User: The target is small ribosomal subunit protein bS18 from Actinomycetes.

Target sequence: MAPNPKGARKGVRTPRRKTNPLTARGITEVDWKDVTLLRTFISDRGKIRARRVTGLTGQQQRRVAVAIRNAREMALLPYPNSGRG

Starting nanobody, numbered sequentially along the chain: QVQLVESGGGLVQAGGSLRLSCAASGFTISKGAAHWYRQAPGKEREWVAAISSDGGRTHYADSVKGRFTISRDNAKNTVYLQMNSLKPEDTAVYYCNVTRWPTPRDRPQYWGQGTQVTVSS

The two are predicted to dock like this:
Amino acid sequence: MAPNPKGARKGVRTPRRKTNPLTARGITEVDWKDVTLLRTFISDRGKIRARRVTGLTGQQQRRVAVAIRNAREMALLPYPNSGRG
Amino acid sequence: QVQLVESGGGLVQAGGSLRLSCAASGFTISKGAAHWYRQAPGKEREWVAAISSDGGRTHYADSVKGRFTISRDNAKNTVYLQMNSLKPEDTAVYYCNVTRWPTPRDRPQYWGQGTQVTVSS
């Protein structure tokens, strides 16, 4: 397997977040139907973004992950795109 | 051509029951999740219920929990909404929506034409 070495230097495509977006917006409950919000926590490949990128607390990250799982099961958000749809 | 056709709406007294059907043609609903929405005159369309592709998971709006049941029969390519203990505020056009497996850039979905439900006191 040949990892893409220049891809490892992609610059700032995924900058670390400095602000907790749920707290900044006063969001205390994460709604699995809120596709617009939840999509911001998913990468271009459909993977849930790492907590270092999302800026969420551990508890918030877990709640978002559960909401995304529910949304995926209801066909509102994609599963990871690893060559399969 | 993909089509969704709702049926089963009508006029019913408060406390009564109706069963809505949403028959799909042109694709197999087992490859998609289904949702029911409703829209009363002068209001925005609201989500009512959802069921996963295999029927193993369901979700309901708080306003209908315990009264409505979403189900599916994949062999008949049909989704149902059993509505019990109907109230006048349930009066609306009910729409069936089937959403197929999305990608990060595309979420193919299909809507029915709607079926009217009117609940009189």
């Amino acid at each position: 397997m040949a990892p893409n070495p220049k891809g490892a230097r992609k610059g700032v495509r995924t900058p670390r977040r400095k602000t907790n977006p749920l707290t900044a917006r006063g969001i205390t409950e994460v709604d699995w139907k809120d596709v617009t919000l939840l999509r911001t926590f998913i990468s271009d490949r459909g993977k849930i973004r790492a907590r270092r990128v999302t800026g969420l607390t551990g508890q918030q990250q877990r709640r978002v992950a559960v909401a995304i799982r529910n949304a995926r099961e209801m066909a509102l958000l994609p599963y990871p795109n690893s060559g399969r749809g | 051509q993909v089509q969704l056709v709702e049926s089963g709406g009508g006029l019913v007294q408060a406390g009564g029951s109706l069963r809505l059907s949403c028959a799909a043609s042109g694709f197999t609903i087992s490859k998609g999740a289904a949702h029911w929405y409703r829209q009363a005159p002068g209001k925005e369309r609201e989500w009512v219920a959802a069921i996963s592709s295999d029927g193993g998971r369901t979700h309901y709006a708080d306003s209908v929990k315990g009264r409505f049941t979403i189900s599916r029969d994949n062999a008949k390519n049909t989704v149902y909404l059993q509505m019990n203990s109907l109230k006048p505020e349930d009066t609306a056009v009910y729409y069936c929506n089937v959403t197929r497996w999305p990608t990060p850039r595309d979420r193919p979905q299909y809507w029915g034409q709607g079926t009217q439900v009117t609940v009189s006191s």

Expert: All structures and outcomes discussed here are a structural model's predictions, plausible but untested by experiment.

User: Characterise the binding outcome of S52N/P102K. The binder's Ser52, in CDR2, rests on target Met74, and its Pro102, in CDR3, on target Ala75 and Leu77.

Expert: Predicted binding improves greatly, and this design becomes the template. Asn52 still meets Met74, while Lys102 has no lasting contact. Binder Trp101 now lies against Ala75 and hydrogen-bonds to its backbone, and binder Ala50 reaches Met74, though binder Pro104 leaves target Asp44. Removing the proline may let CDR3 settle differently, but neither mutation is tested alone.

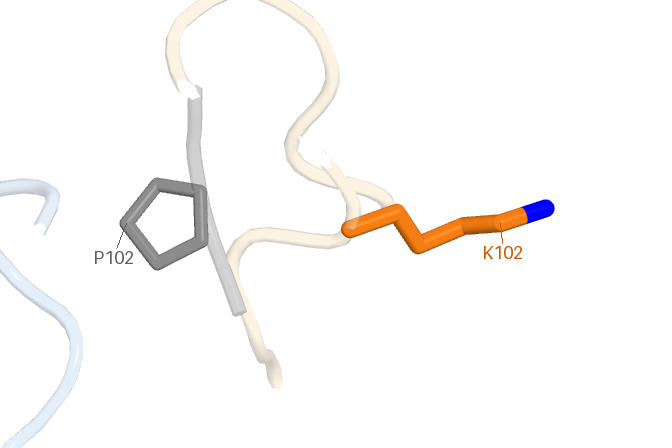
P102K is shown with the old binder laid onto the new pose, the old side chain gray and the new orange; target residues, blue elsewhere, are too distant to draw. Throughout, dashed lines are the polar contacts of just the one model drawn; the description keeps to bonds found in a majority of the models.

User: What's the outcome of T99L/P104Y/R105Y, all in CDR3? Thr99 grazes target Ala75, Pro104 sits against target Pro78 and Asn81, and Arg105 has no stable partner.

Expert: A predicted improvement, so all three join the template. Leu99 packs against Ala75, and Tyr105 hydrogen-bonds to Asn81. Tyr104 spreads over target Arg45, Gly46, Pro78, Pro80 and Asn81 and hydrogen-bonds to the target backbone at Asp44 and Gly46. A broad ring bridging two target loops probably helps, although the three mutations share the credit.

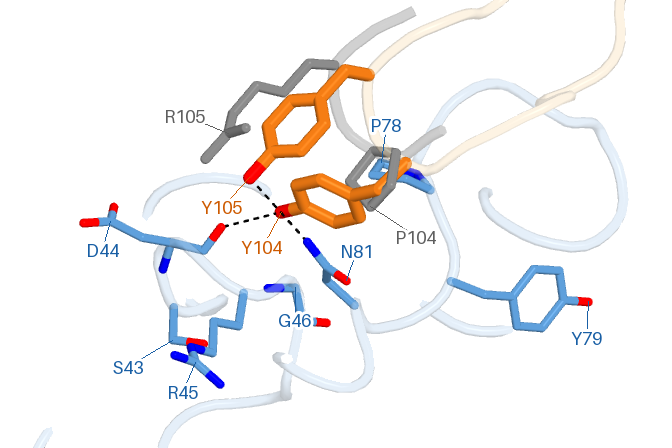
P104Y and R105Y appear with target residues including Asp44, Arg45, Gly46, Pro78 and Asn81.

User: How does N52S/P108L compare with the template in affinity? Asn52 touches target Met74, while Pro108 in CDR3 makes no regular contact.

Expert: It is predicted to outperform the template, and replaces it. The restored Ser52 only brushes target Glu73 and Met74, Leu108 finds no partner, and binder Arg107 loses hydrogen bonds to the target backbone at Ala75 and Leu76. These contacts don't explain the gain.

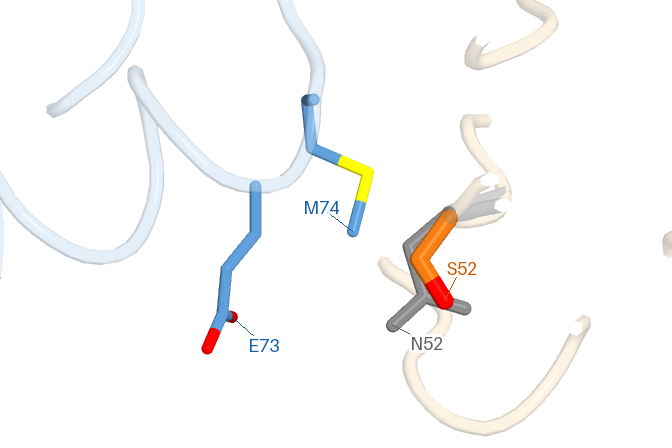
N52S is shown beside target Glu73 and Met74.

User: Characterise the outcome of I51P/L99A. Ile51 in CDR2 skims target Met74, and Leu99 leans on target Ala75.

Expert: Modelled binding is impaired, so the template stays. Pro51 still skims Met74, but Ala99 hardly reaches Ala75. Binder His35, Ala50 and Arg57 also lose their packing against target Leu76, Met74 and Glu73, respectively. Alanine may leave a gap, or proline may distort the strand leading into CDR2.

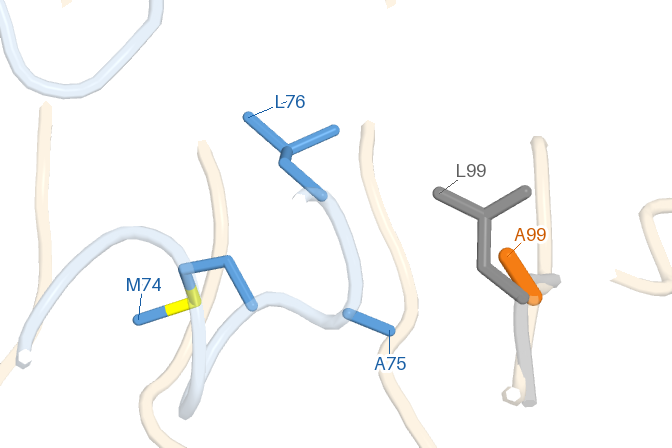
L99A is shown with target Met74, Ala75 and Leu76.

User: What's the outcome of S52D/Y104K? Ser52 brushes target Glu73 and Met74, and Tyr104 spans the target loops at Asp44 to Gly46 and Pro78 to Asn81.

Expert: A reduction in predicted binding, and neither mutation is kept. Asp52 contacts Met74. Lys104 retains Pro78 and forms backbone hydrogen bonds with target Ser82, but lets go of the other loop. A thin, flexible chain probably covers this surface less well than a ring, and Asp52's charge may be unwelcome near Glu73.

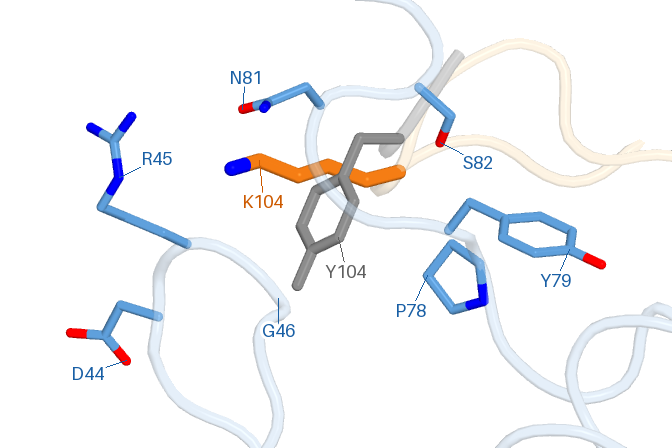
Y104K appears with target residues including Asp44, Arg45, Pro78 and Ser82.

User: I would like to know how R57G/Y104N/Y105F compares with the template. Arg57 in CDR2 forms a salt bridge with target Glu73 and a hydrogen bond with target Asn70, close to the target's like-charged Arg69. Tyr104 bridges the two loops, and Tyr105 now only grazes target Asn81.

Expert: Its computed affinity falls short. Gly57 just brushes target Met74, as Phe105 does target Asp44. Asn104 touches Asn81 and hydrogen-bonds to the backbone of target Arg45. Losing the salt bridge and losing the ring's packing could both contribute.

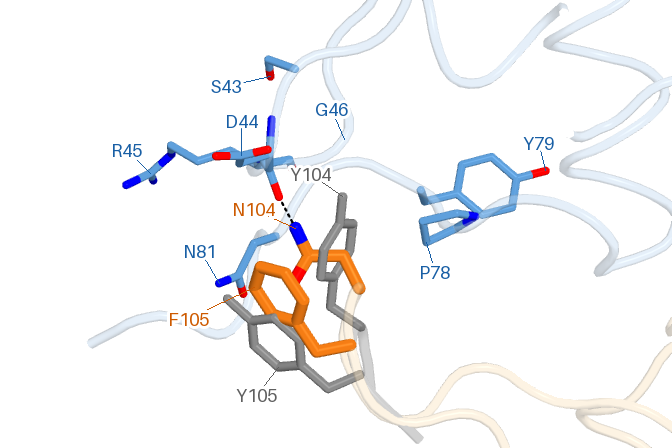
Y104N and Y105F appear with target residues including Asp44, Arg45 and Asn81.

User: Characterise the outcome of H35F/W101E. His35 in CDR1 touches target Trp32 and Leu76 and hydrogen-bonds to the backbone of target Met74. Trp101 lies along target Ala75 to Pro78, hydrogen-bonding to the backbone at Ala75 and Leu77.

Expert: Predicted binding is severely impaired. Phe35 sits against Met74 and Leu76 without the hydrogen bond, and Glu101 holds no contact. This target stretch offers both nonpolar side chains and exposed backbone, so it probably suits rings that can also donate a hydrogen bond. Both are removed here, and their shares of the loss are unknown.

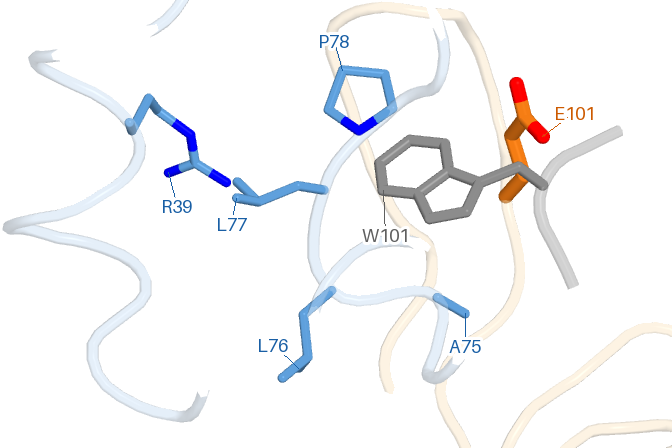
W101E is shown with target Arg39 and Ala75 to Pro78.

User: What's the outcome of A50L/I51L/S52N in CDR2? Ala50 packs against target Met74, which Ile51 and Ser52 touch only lightly.

Expert: A large predicted reduction. The binder cannot be placed reliably, so there are no new contacts to interpret. Leucine at 50 may crowd Met74 where alanine fits, but that mutation isn't isolated.

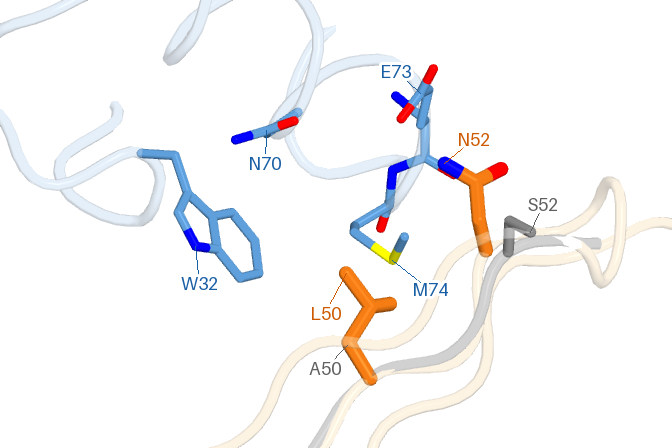
A50L and S52N are laid onto the earlier design's pose beside target Trp32, Asn70, Glu73 and Met74.

User: How does I29L/Y104G compare with the template? Ile29 in CDR1 has no persistent contact, while Tyr104 covers both target loops.

Expert: It is expected to bind more weakly. Leu29 stays off the target, and Gly104 scarcely reaches target Pro78, although binder Tyr105 now packs there. The missing ring is the likelier cause, perhaps compounded by glycine loosening CDR3.

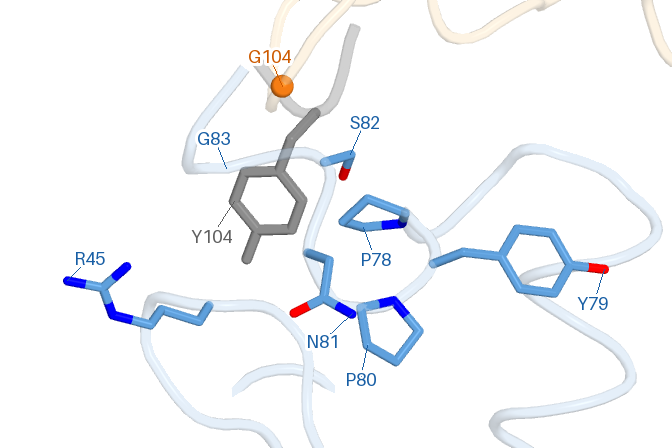
Y104G is shown with target Arg45 and Pro78 to Gly83.

User: Characterise the outcome of L99M/R107Y. Leu99 rests on target Ala75, and Arg107, also in CDR3, skims target Ala75 and Leu76.

Expert: Computed binding is impaired. Met99 reaches both Ala75 and Leu76, and Tyr107 has no stable contact. Binder Trp101 and Tyr104 lose their hydrogen bonds to the target backbone at Leu77 and Gly46, respectively. The pair may nudge CDR3 out of position, outweighing the extra packing.

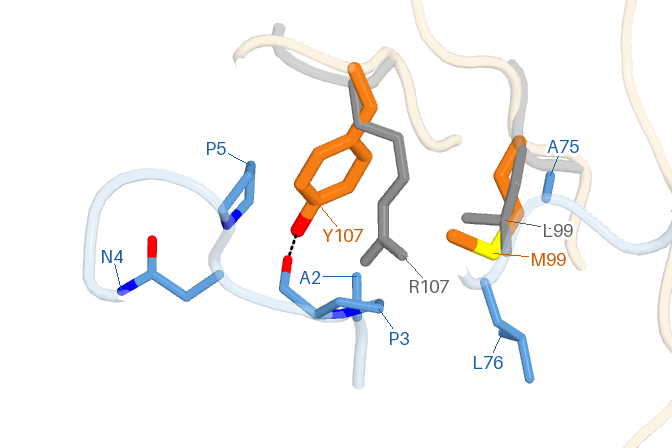
L99M and R107Y appear with target Ala2 to Pro5, Ala75 and Leu76, the old binder laid onto the new pose.

User: What's the outcome of R57H/Y104W? Arg57 engages target Asn70 and Glu73, and Tyr104 packs across both loops while bonding to the target backbone.

Expert: A reduction in modelled binding. His57 touches Glu73 without a salt bridge, and Trp104 covers both loops without the hydrogen bonds. Histidine is mostly neutral, so the lost charge is a plausible cause, though tryptophan's bulk may also matter.

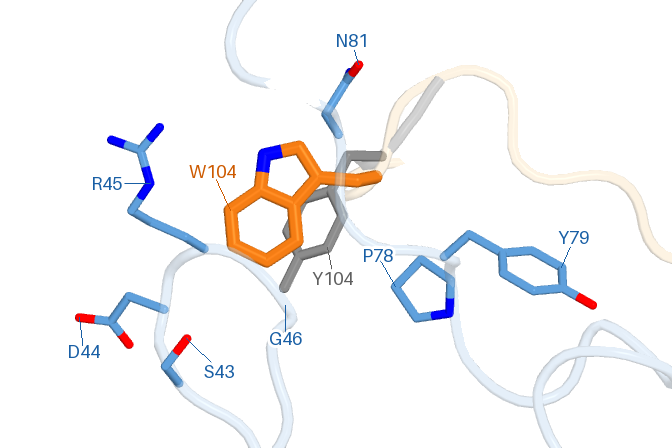
Y104W appears with target Ser43 to Gly46, Pro78, Tyr79 and Asn81.

User: I would like to know how S52A/R57K compares in affinity. Ser52 brushes target Glu73 and Met74, and Arg57 bonds to target Asn70 and Glu73.

Expert: It closely matches the template in the predictions, and the template is retained. Ala52 makes the same light contacts. Lys57 gives up the Asn70 hydrogen bond but keeps the salt bridge and leans on Met74, suggesting that positive charge matters more here than arginine's shape.

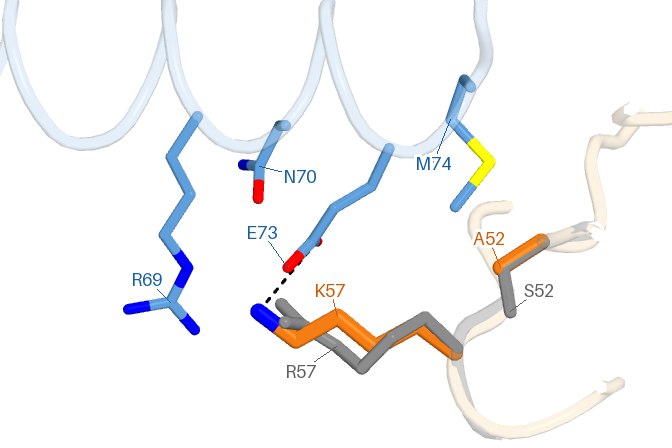
R57K and S52A are shown with target Arg69, Asn70, Glu73 and Met74.

User: Characterise the outcome of A33I/S52M/W101R. Ala33 in CDR1 sits against target Met74, Ser52 grazes it, and Trp101 runs along target Ala75 to Pro78.

Expert: Predicted binding is greatly impaired, with no dependable arrangement of the complex. Two larger side chains may crowd Met74, and arginine may be a poor substitute for tryptophan's flat surface. These effects can't be separated.

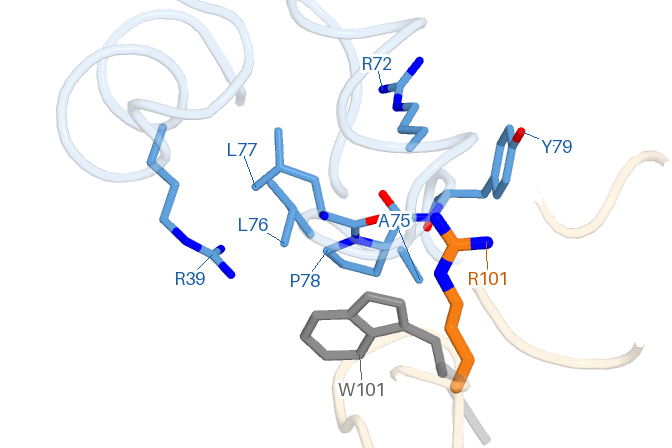
W101R is laid onto the earlier design's pose near target Arg39, Arg72 and Ala75 to Tyr79.

User: What's the outcome of K102P/Y104F? Lys102 has no regular partner, and Tyr104 covers both loops, bonding to the backbone of target Asp44 and Gly46.

Expert: No meaningful shift is predicted, so the template stands. Phe104 keeps most of the packing without those hydrogen bonds, suggesting that the ring matters more than the hydroxyl. Pro102 makes no lasting contact, and binder Trp101 loses its bond to target Leu77. Proline at 102 appears tolerable in this setting, so any benefit of removing it may depend on the surrounding loop.

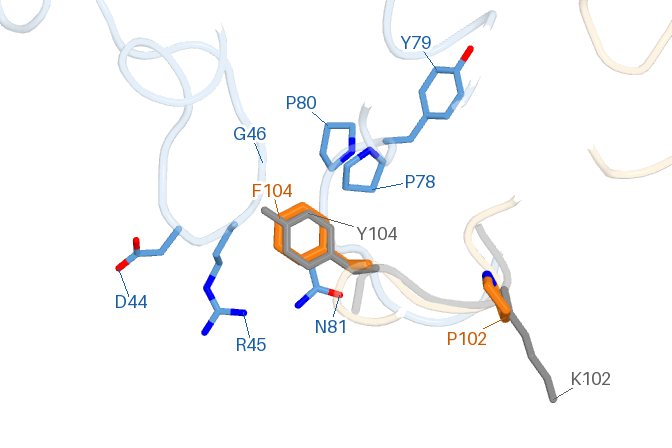
Y104F and K102P appear with target Asp44 to Gly46 and Pro78 to Asn81.

User: How does K31R/S52N/R100E compare with the template? Lys31 in CDR1 and Arg100 in CDR3 lack stable contacts, and Ser52 skims target Glu73 and Met74.

Expert: Its expected affinity is about the same, and it is not adopted. Asn52 packs against both target residues with no evident benefit. Arg31 and Glu100 stay off the target, which may be why even a charge reversal is tolerated.

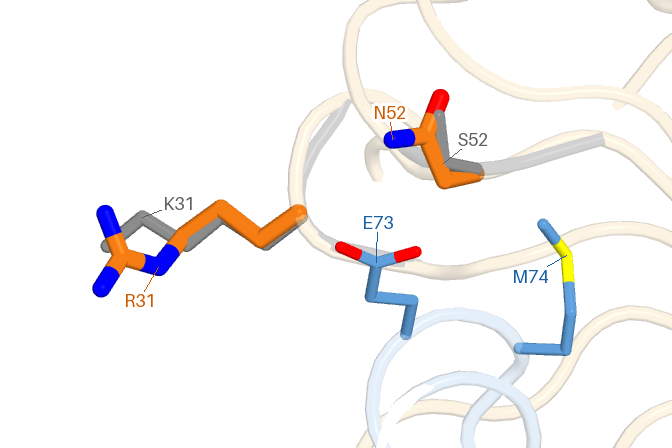
S52N and K31R are shown with target Glu73 and Met74.

User: Characterise the outcome of H35N/L99I/Y104L. His35 contacts target Trp32, Met74 and Leu76, Leu99 meets target Ala75, and Tyr104 spans both loops.

Expert: Modelled binding is sharply impaired, and the pose is too uncertain to describe. Three contact points change together, two of them losing rings, which may remove too much fitted surface.

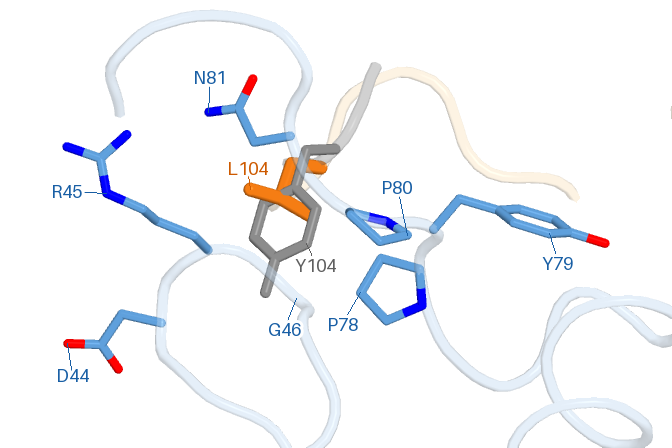
Y104L appears with target Asp44 to Gly46 and Pro78 to Asn81.

User: What's the outcome of R57L/Y105V? Arg57 bonds to target Asn70 and Glu73, while Tyr105 lightly touches target Asn81.

Expert: A predicted reduction. Leu57 lies against Glu73 but can form neither polar bond, and Val105 has no lasting contact. Since Tyr105 touches so little, the lost salt bridge is the likelier reason, consistent with the glycine, histidine and lysine designs at 57.

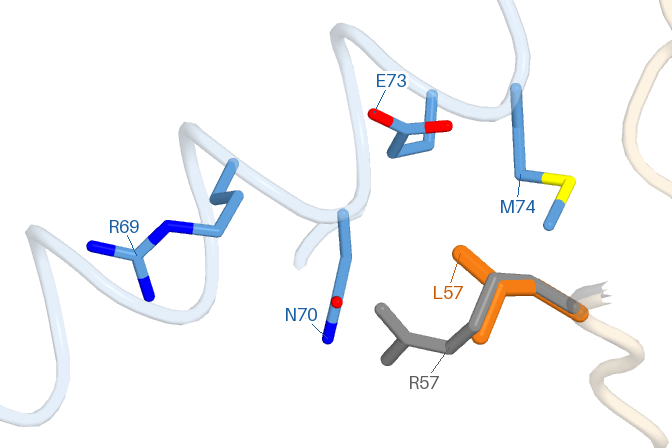
R57L is shown with target Arg69, Asn70, Glu73 and Met74.

User: Which design is best overall, and what does this target want?

Expert: The best is the template reached with N52S/P108L, predicted to bind far better than the start, with a confidently modelled interface. It carries T99L/P102K/P104Y/R105Y/P108L, with position 52 back at serine.

Final sequence: QVQLVESGGGLVQAGGSLRLSCAASGFTISKGAAHWYRQAPGKEREWVAAISSDGGRTHYADSVKGRFTISRDNAKNTVYLQMNSLKPEDTAVYYCNVLRWKTYYDRLQYWGQGTQVTVSS

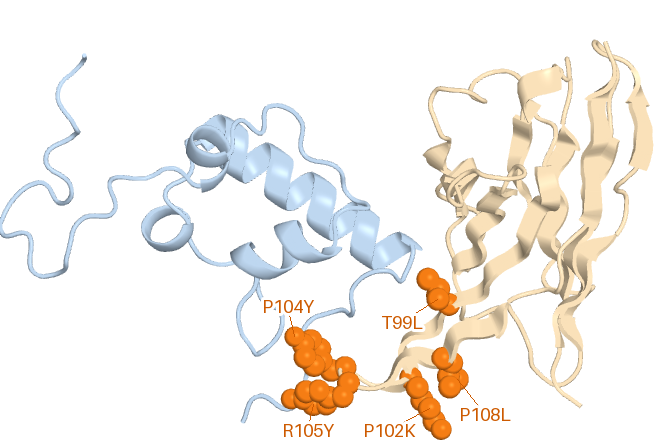
The whole final complex shows the target in pale blue, the binder in pale orange and side chains that differ from the start as orange spheres.

The predictions favor a binder that covers the target from Met74 to Asn81 with rings. On the binder, that means His35 and Trp101, which combine packing with hydrogen bonds to target backbone, and tyrosine or phenylalanine at 104, reaching across to the target's Asp44 to Gly46 loop. They also favor arginine or lysine at 57 opposite target Glu73, leucine at 99 against target Ala75, and small residues at 33 and 50 around target Met74. Binder Trp47 and His59 pack against target Trp32, but are never varied.

Binder positions 31, 52, 100 and 102 appear to tolerate some change. The predictions argue against crowding Met74, removing the charge at 57 or replacing the rings at 35, 101 and 104 with nonaromatic side chains. Because every design combines mutations, each of these preferences remains an inference.